Engineer: The target is a putative PIN family toxin from an archaeal toxin-antitoxin system: MKIVADTNLLIASIFWSGAPYKVVLQAVDGKLKIITSQHILNEVRKVLQDPKEGFQLSEQEIDDIINGILLYAEIVNTDARIDVVRDPKDNHIITCAMAAKAVYIITRDKDLLSLKEYAEIKIITPEEFMAIFKLSD

The starting binder is a nanobody: EVQLVESGGGLVQPGGSLRLSCAASGGTLSDFNVGWFRQAPGKEREFVAAIYWIARITAYADSVKGRFTISADNSKNTAYLQMNSLKPEDTAVYYCAKMKDRDWADWGQGTLVTVSS

Predicted starting complex, target first:
Amino acid sequence: MKIVADTNLLIASIFWSGAPYKVVLQAVDGKLKIITSQHILNEVRKVLQDPKEGFQLSEQEIDDIINGILLYAEIVNTDARIDVVRDPKDNHIITCAMAAKAVYIITRDKDLLSLKEYAEIKIITPEEFMAIFKLSD
Amino acid sequence: EVQLVESGGGLVQPGGSLRLSCAASGGTLSDFNVGWFRQAPGKEREFVAAIYWIARITAYADSVKGRFTISADNSKNTAYLQMNSLKPEDTAVYYCAKMKDRDWADWGQGTLVTVSS
């Protein structure tokens, strides 16, 4: 089963151990495949580098984090463009999921969640994913 | 429910070493991020070190970087804090904790480390 996790979910899975952590742990354990893209990884790097976010990470630590994502995630890149939601980054999440034929987009972003579904791809929270797949908190 | 028990504290001379243990029971240590904190008398609890499992990184407070090493042995379900080159300012009660959702929680009882001549 293939899923797409948005930028914030990938970051949350690193530093916290709630629902994002539990979802990503399934991919680390080989029970599902997380699909990502260079765009998403660039956004992860941008957030980790932003002084306003307060992570205080060196460039080497950020490189290690990105390389760690690549141990469990598969890169799919697409030049397809859509205009379904207001934020271009969120539209890219959808095109990434379409290119990979992902079953779920896992996100807390309200604009994406308001769609509920697009092109047979279900858009759910990490908490909803845990409930559907009966994962413990 | 996961329970964490710290051990290994004691009295040590400046420049000495100690290894603290954080044994987990009721759950698997690698199911959550693990951290060490310390609290000196009259001060707030402060971060010391953490393991972030998915990212495969460790983090340290600036005051202990290069002197302390966090590690784990998953076969023993135990995390460790190796403390070298101890200084009087390292004197504190040391706690381990697990990351629960977005907060450090399920604190152990603590183990006292005293660095004194």

How does it sit on the target?

Analyst: The structures and binding outcomes here are all computed, with nothing measured. Numbering runs sequentially along each chain, without an antibody scheme.

In CDR1, Ser30 hydrogen-bonds to target Tyr21, and Asn33 to target Ile14 and Ser17. CDR2 covers a hydrophobic helical surface that includes target Ile14, Phe15, Val24 and Leu25. CDR3 lies along the target loop from Trp16 to Gly18.

Engineer: The first round is Asp101Ala in CDR3. Asp101 touches target Gly18 and shares a backbone hydrogen bond with Ser17. What happens?

Analyst: Predicted binding is about the same, so the starting design stays the baseline. Ala101 only grazes the loop, while the backbones of binder Met99 and Lys100 pick up bonds to target Ser17. Binder Arg102 leaves target Trp16. The acidic side chain appears dispensable.

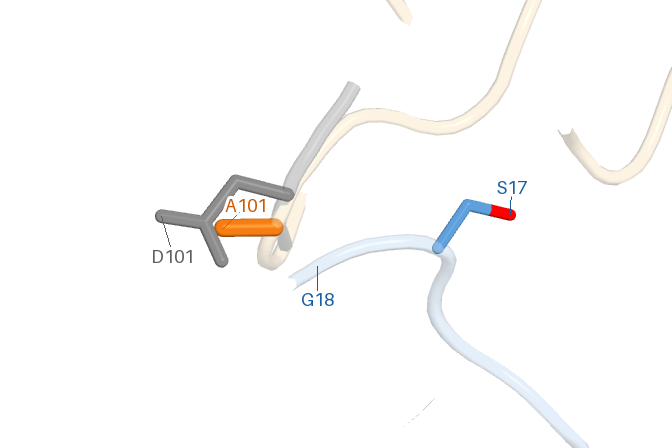
Asp101Ala beside target Ser17 and Gly18, with the old side chain gray, the new one orange and target residues blue. Here and below, any dashes link polar atoms that lie close in one sampled model; a bond that most other predictions lack is treated as absent in the text.

Engineer: What about Asn33Trp + Asp101Ser? Asn33 bonds to the backbone of target Ile14, and both old residues bond to Ser17.

Analyst: That is a much poorer predicted binder, with no reliable placement on the target. Since position 101 tolerates alanine, suspicion falls on the bulky tryptophan replacing a small hydrogen-bonding residue, though neither mutation is isolated.

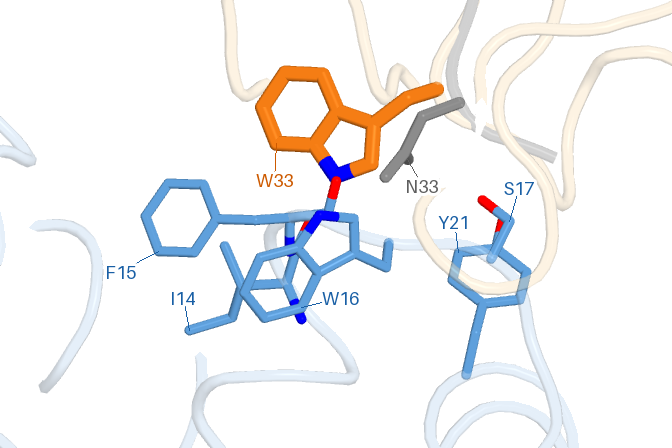
Asn33Trp overlaid on the baseline pose, near target Ile14, Phe15, Ser17 and Tyr21.

Engineer: And Asn33Gln + Arg102Thr? Asn33 has those same bonds, while Arg102 rests on target Trp16, near the like charge of target Arg108.

Analyst: Predicted binding is far poorer, and the arrangement of the complex becomes uncertain. Glutamine keeps the amide, but its extra carbon may spoil the bonding geometry. Losing the Trp16 contact could also outweigh any relief of repulsion.

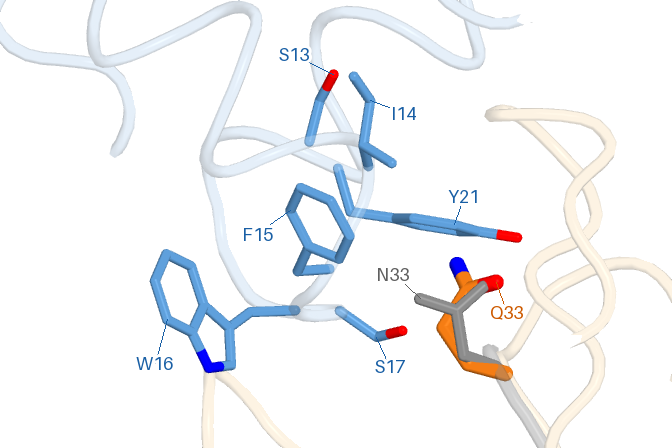
Asn33Gln overlaid on the baseline pose, with target Ser13 through Ser17 and Tyr21.

Engineer: Take Trp53Gln + Asp101Gly. Trp53 in CDR2 only brushes target Tyr21, and Asp101 lies against Ser17 and Gly18.

Analyst: This is a better predicted binder, and both mutations enter the baseline. Gln53 still just brushes Tyr21. Gly101 keeps the backbone bond to target Ser17, and binder Asn33 gains another bond to that serine. CDR2 gives up contacts with target Val28, Leu71 and Tyr72. Glycine's flexibility may help the loops settle around Ser17, although removing the large tryptophan could contribute too.

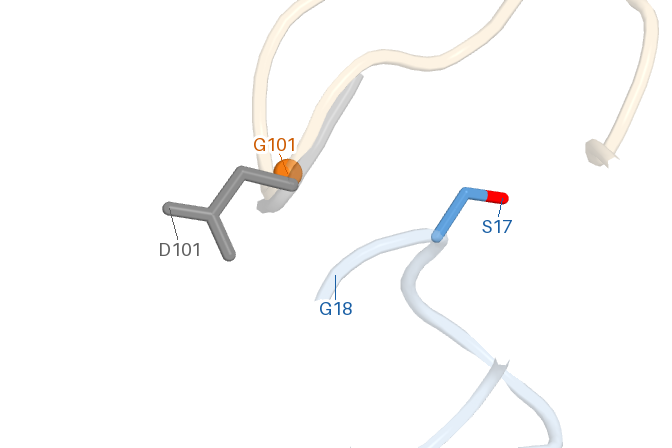
Asp101Gly next to target Ser17 and Gly18.

Engineer: Met99 in CDR3 lies against target Phe15, Trp16 and Ser17. What does Met99Gln do?

Analyst: It gives a better predicted binder and is carried forward. Gln99 stays against Trp16 and Ser17 while hydrogen-bonding to the backbones of Phe15 and Ser17 and to the serine side chain. Binder Tyr52 also gains contact with target Ile14. Glutamine has roughly methionine's reach, and its amide probably satisfies polar groups on this loop that methionine merely covers.

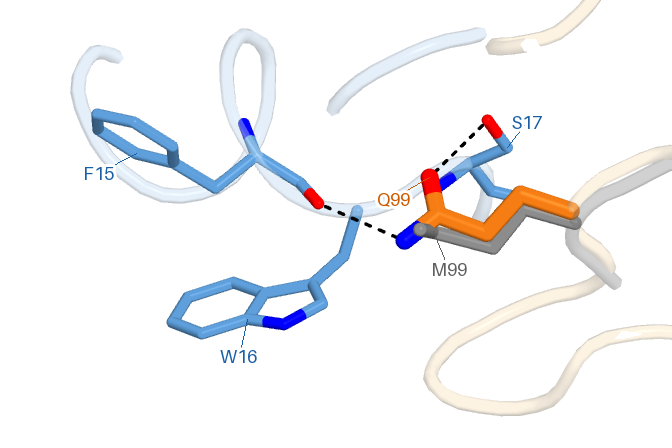
Met99Gln with target Phe15, Trp16 and Ser17.

Engineer: How does Gln99Ser + Gly101Val fare? Gln99 makes that network, and Gly101 bonds to the backbone of target Ser17.

Analyst: It is a far poorer predicted binder, without a dependable pose. Serine is probably too short to reproduce the network, and branched valine may restrict the CDR3 backbone. Either could be responsible.

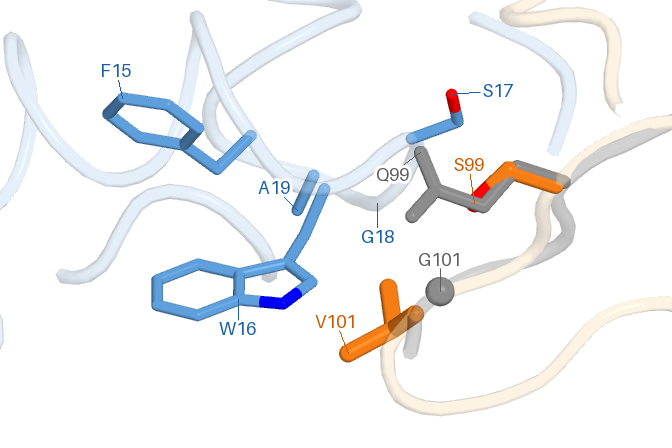
Gln99Ser + Gly101Val overlaid on the baseline pose, along target Phe15 through Ala19.

Engineer: Consider Ser30Arg + Ile57Leu. Ser30 bonds through its backbone to target Tyr21, and Ile57 in CDR2 touches target Phe15 and Ile65.

Analyst: The pair makes a better predicted binder and becomes the baseline. Arg30 keeps the backbone bond and adds a salt bridge to target Asp29. Binder Leu57 stays on Phe15 but trades Ile65 for Glu61, and binder Ile54 gains contact with target Leu25. Both the charge pairing and the adjusted packing are plausible causes, and this round cannot separate them.

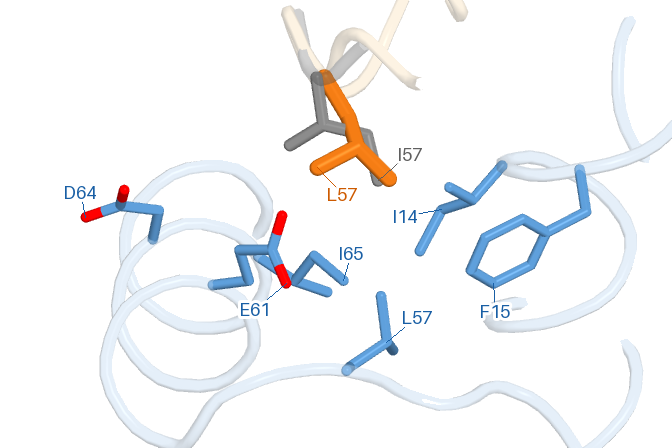
Binder Ile57Leu among target Ile14, Phe15, Glu61, Ile65 and the target's own Leu57.

Engineer: What about Asp31Phe + Arg102Leu? Asp31 in CDR1 skims target Tyr21, Lys22 and Leu25, and Arg102 leans on Trp16.

Analyst: The result is a much poorer predicted binder. No trustworthy pose emerges, so contacts cannot explain it. Both mutations replace a charge with a hydrophobic group, which may suit these positions badly.

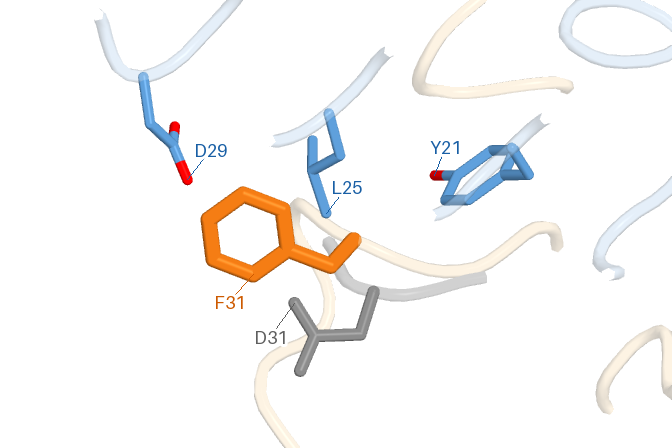
Asp31Phe overlaid on the baseline pose, near target Tyr21, Leu25 and Asp29.

Engineer: Next is Leu57Val + Gln99Glu. Binder Leu57 touches target Phe15 and Glu61, while Gln99 bonds to Phe15 and Ser17.

Analyst: Predicted binding is much poorer. Val57 touches target Ile65 instead. Glu99 still bonds to Ser17 but no longer to the Phe15 backbone, and binder Gly101 loses its Ser17 bond. A charged glutamate side chain cannot donate a hydrogen bond to a backbone carbonyl as glutamine can, which may matter. However, both positions let go of Phe15, so the blame may be shared.

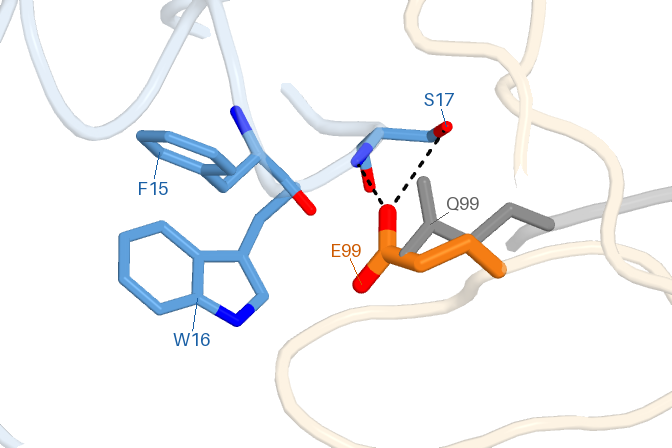
Gln99Glu beside target Phe15, Trp16 and Ser17.

Engineer: And Arg30Val + Asn33Pro? Arg30 engages target Tyr21 and Asp29, and Asn33 bonds to Ile14 and Ser17.

Analyst: This one is a far poorer predicted binder, with no convincing docked position. Valine cannot form the salt bridge, and proline has neither a side-chain amide nor a backbone NH. CDR1 probably loses much of its polar anchoring.

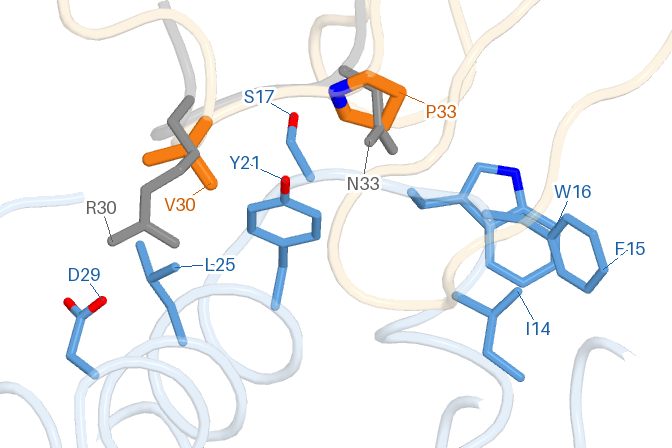
Arg30Val + Asn33Pro with target Ile14, Ser17, Tyr21 and Asp29.

Engineer: Tyr52 in CDR2 sits against target Ile14 and Phe15. What comes of Tyr52Trp?

Analyst: A much poorer predicted binder. Trp52 stays on Phe15 and even bonds to its backbone, but leaves Ile14. Binder Asn33 loses its Ile14 bond, and binder Leu57 slips off Phe15 and meets target Ile65. The larger ring seems to disturb its neighbors at a cost the new bond cannot repay.

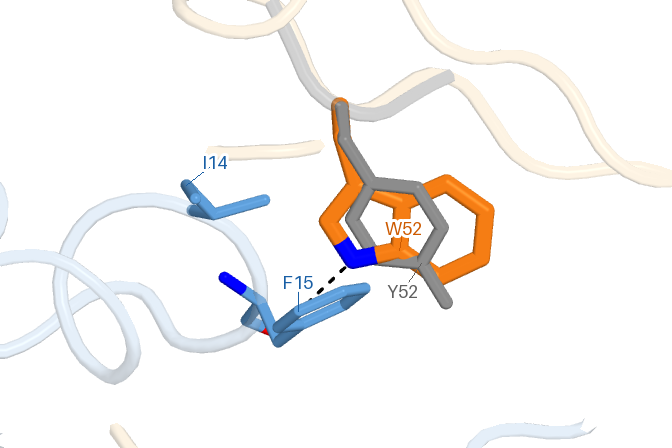
Tyr52Trp next to target Ile14 and Phe15.

Engineer: How about Tyr52Gln + Leu57Met? Both old residues touch target Phe15, with Tyr52 also on Ile14 and Leu57 on Glu61.

Analyst: Predicted binding comes out far poorer than the baseline's. Gln52 hardly reaches Ile14 or Phe15, and Met57 lies on target Ile65 instead. Together they probably leave the hydrophobic patch poorly covered.

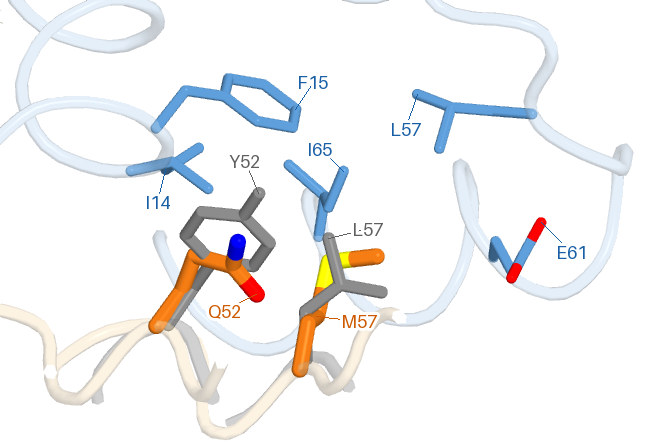
Tyr52Gln + Leu57Met among target Ile14, Phe15, Glu61 and Ile65.

Engineer: Take Phe32Trp + Arg102Lys. The backbone of Phe32 in CDR1 bonds to target Tyr21, and Arg102 touches Trp16.

Analyst: It is a comparable predicted binder, so the baseline stays. Lys102 keeps the Trp16 contact, suggesting that another long, positive side chain can serve there. Trp32 loses the bond and only grazes target Ser17 and Tyr21, so that bond may not be essential.

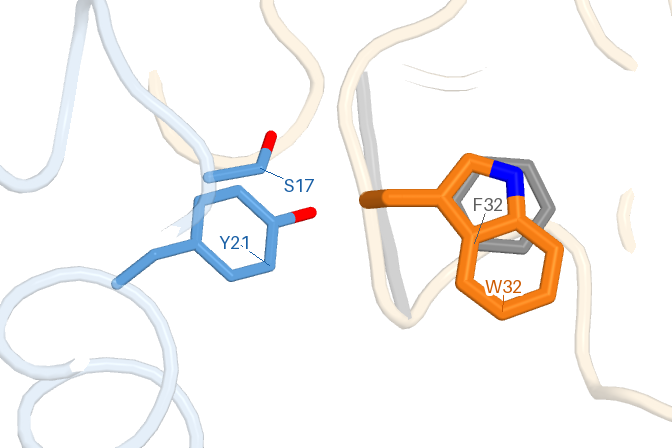
Phe32Trp near target Ser17 and Tyr21.

Engineer: What does Tyr52Thr do, replacing the ring that lies on target Ile14 and Phe15?

Analyst: It yields a much poorer predicted binder. Thr52 retains Ile14 but loses Phe15. Binder Asn33 loses its Ile14 bond, and binder Leu57 shifts from target Glu61 to Ile65. Threonine looks too small to span the patch, and together with the tryptophan result this suggests a need for tyrosine's particular size and shape.

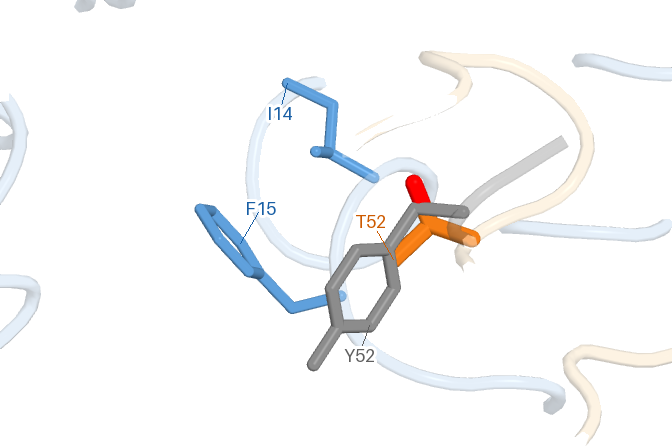
Tyr52Thr beside target Ile14 and Phe15.

Engineer: And Phe32Met + Gly101Arg? Both old residues bond through their backbones, Phe32 to target Tyr21 and Gly101 to Ser17.

Analyst: That combination is a far poorer predicted binder. Arg101 keeps its backbone bond and adds a salt bridge to target Asp137, while Met32 makes only glancing contact. Binder Asp31 reaches target Leu25, and Gln99 gains a backbone bond to Ser17, but Asn33 and Gln99 both lose side-chain bonds to that serine. The disturbed network may outweigh the gains, though the two mutations cannot be judged separately.

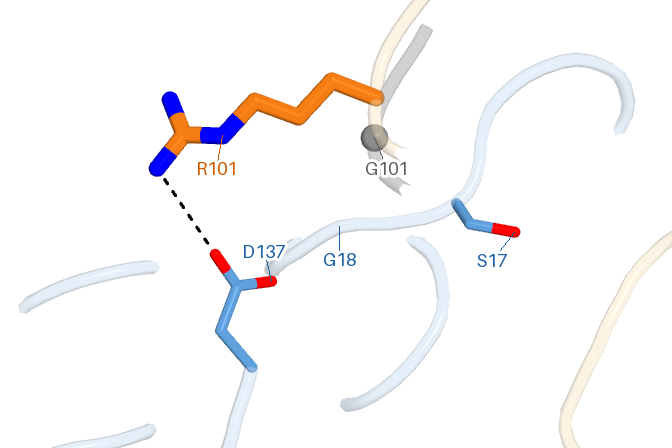
Gly101Arg with target Ser17, Gly18 and Asp137.

Engineer: Which design comes out best overall?

Analyst: The one carrying Ser30Arg + Trp53Gln + Ile57Leu + Met99Gln + Asp101Gly. It is a far better predicted binder than the start, with a confidently modelled interface.

Its sequence is: EVQLVESGGGLVQPGGSLRLSCAASGGTLRDFNVGWFRQAPGKEREFVAAIYQIARLTAYADSVKGRFTISADNSKNTAYLQMNSLKPEDTAVYYCAKQKGRDWADWGQGTLVTVSS

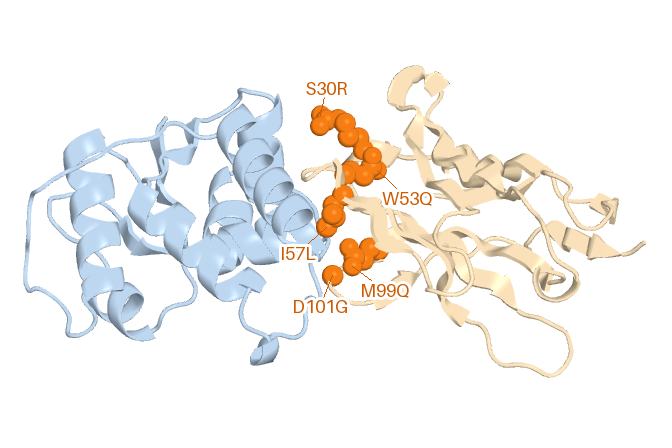
The whole final complex, with the target pale blue, the binder pale orange and side chains that differ from the start as orange spheres.

Engineer: So what does this target want from a binder?

Analyst: The predictions favor hydrogen bonds to target Ile14, Phe15 and Ser17, with closely fitted hydrophobic packing alongside. On the binder, that means neutral amides at Asn33 and Gln99, Tyr52 across target Ile14 and Phe15, and Leu57 on Phe15. Single mutations give the clearest support for Gln99 and Tyr52. Binder Ile54 and Ala55 add nonpolar contacts but are never varied.

Paired mutations suggest, less firmly, a flexible Gly101, Arg30 opposite target Asp29, and arginine or lysine at 102 against target Trp16. The predictions disfavor resizing Tyr52, along with combinations that replace Asn33, shorten or charge Gln99, or make positions 31 and 102 hydrophobic. They also argue against adding a hydrogen bond or salt bridge at the expense of the existing contacts from target Ile14 to Ser17.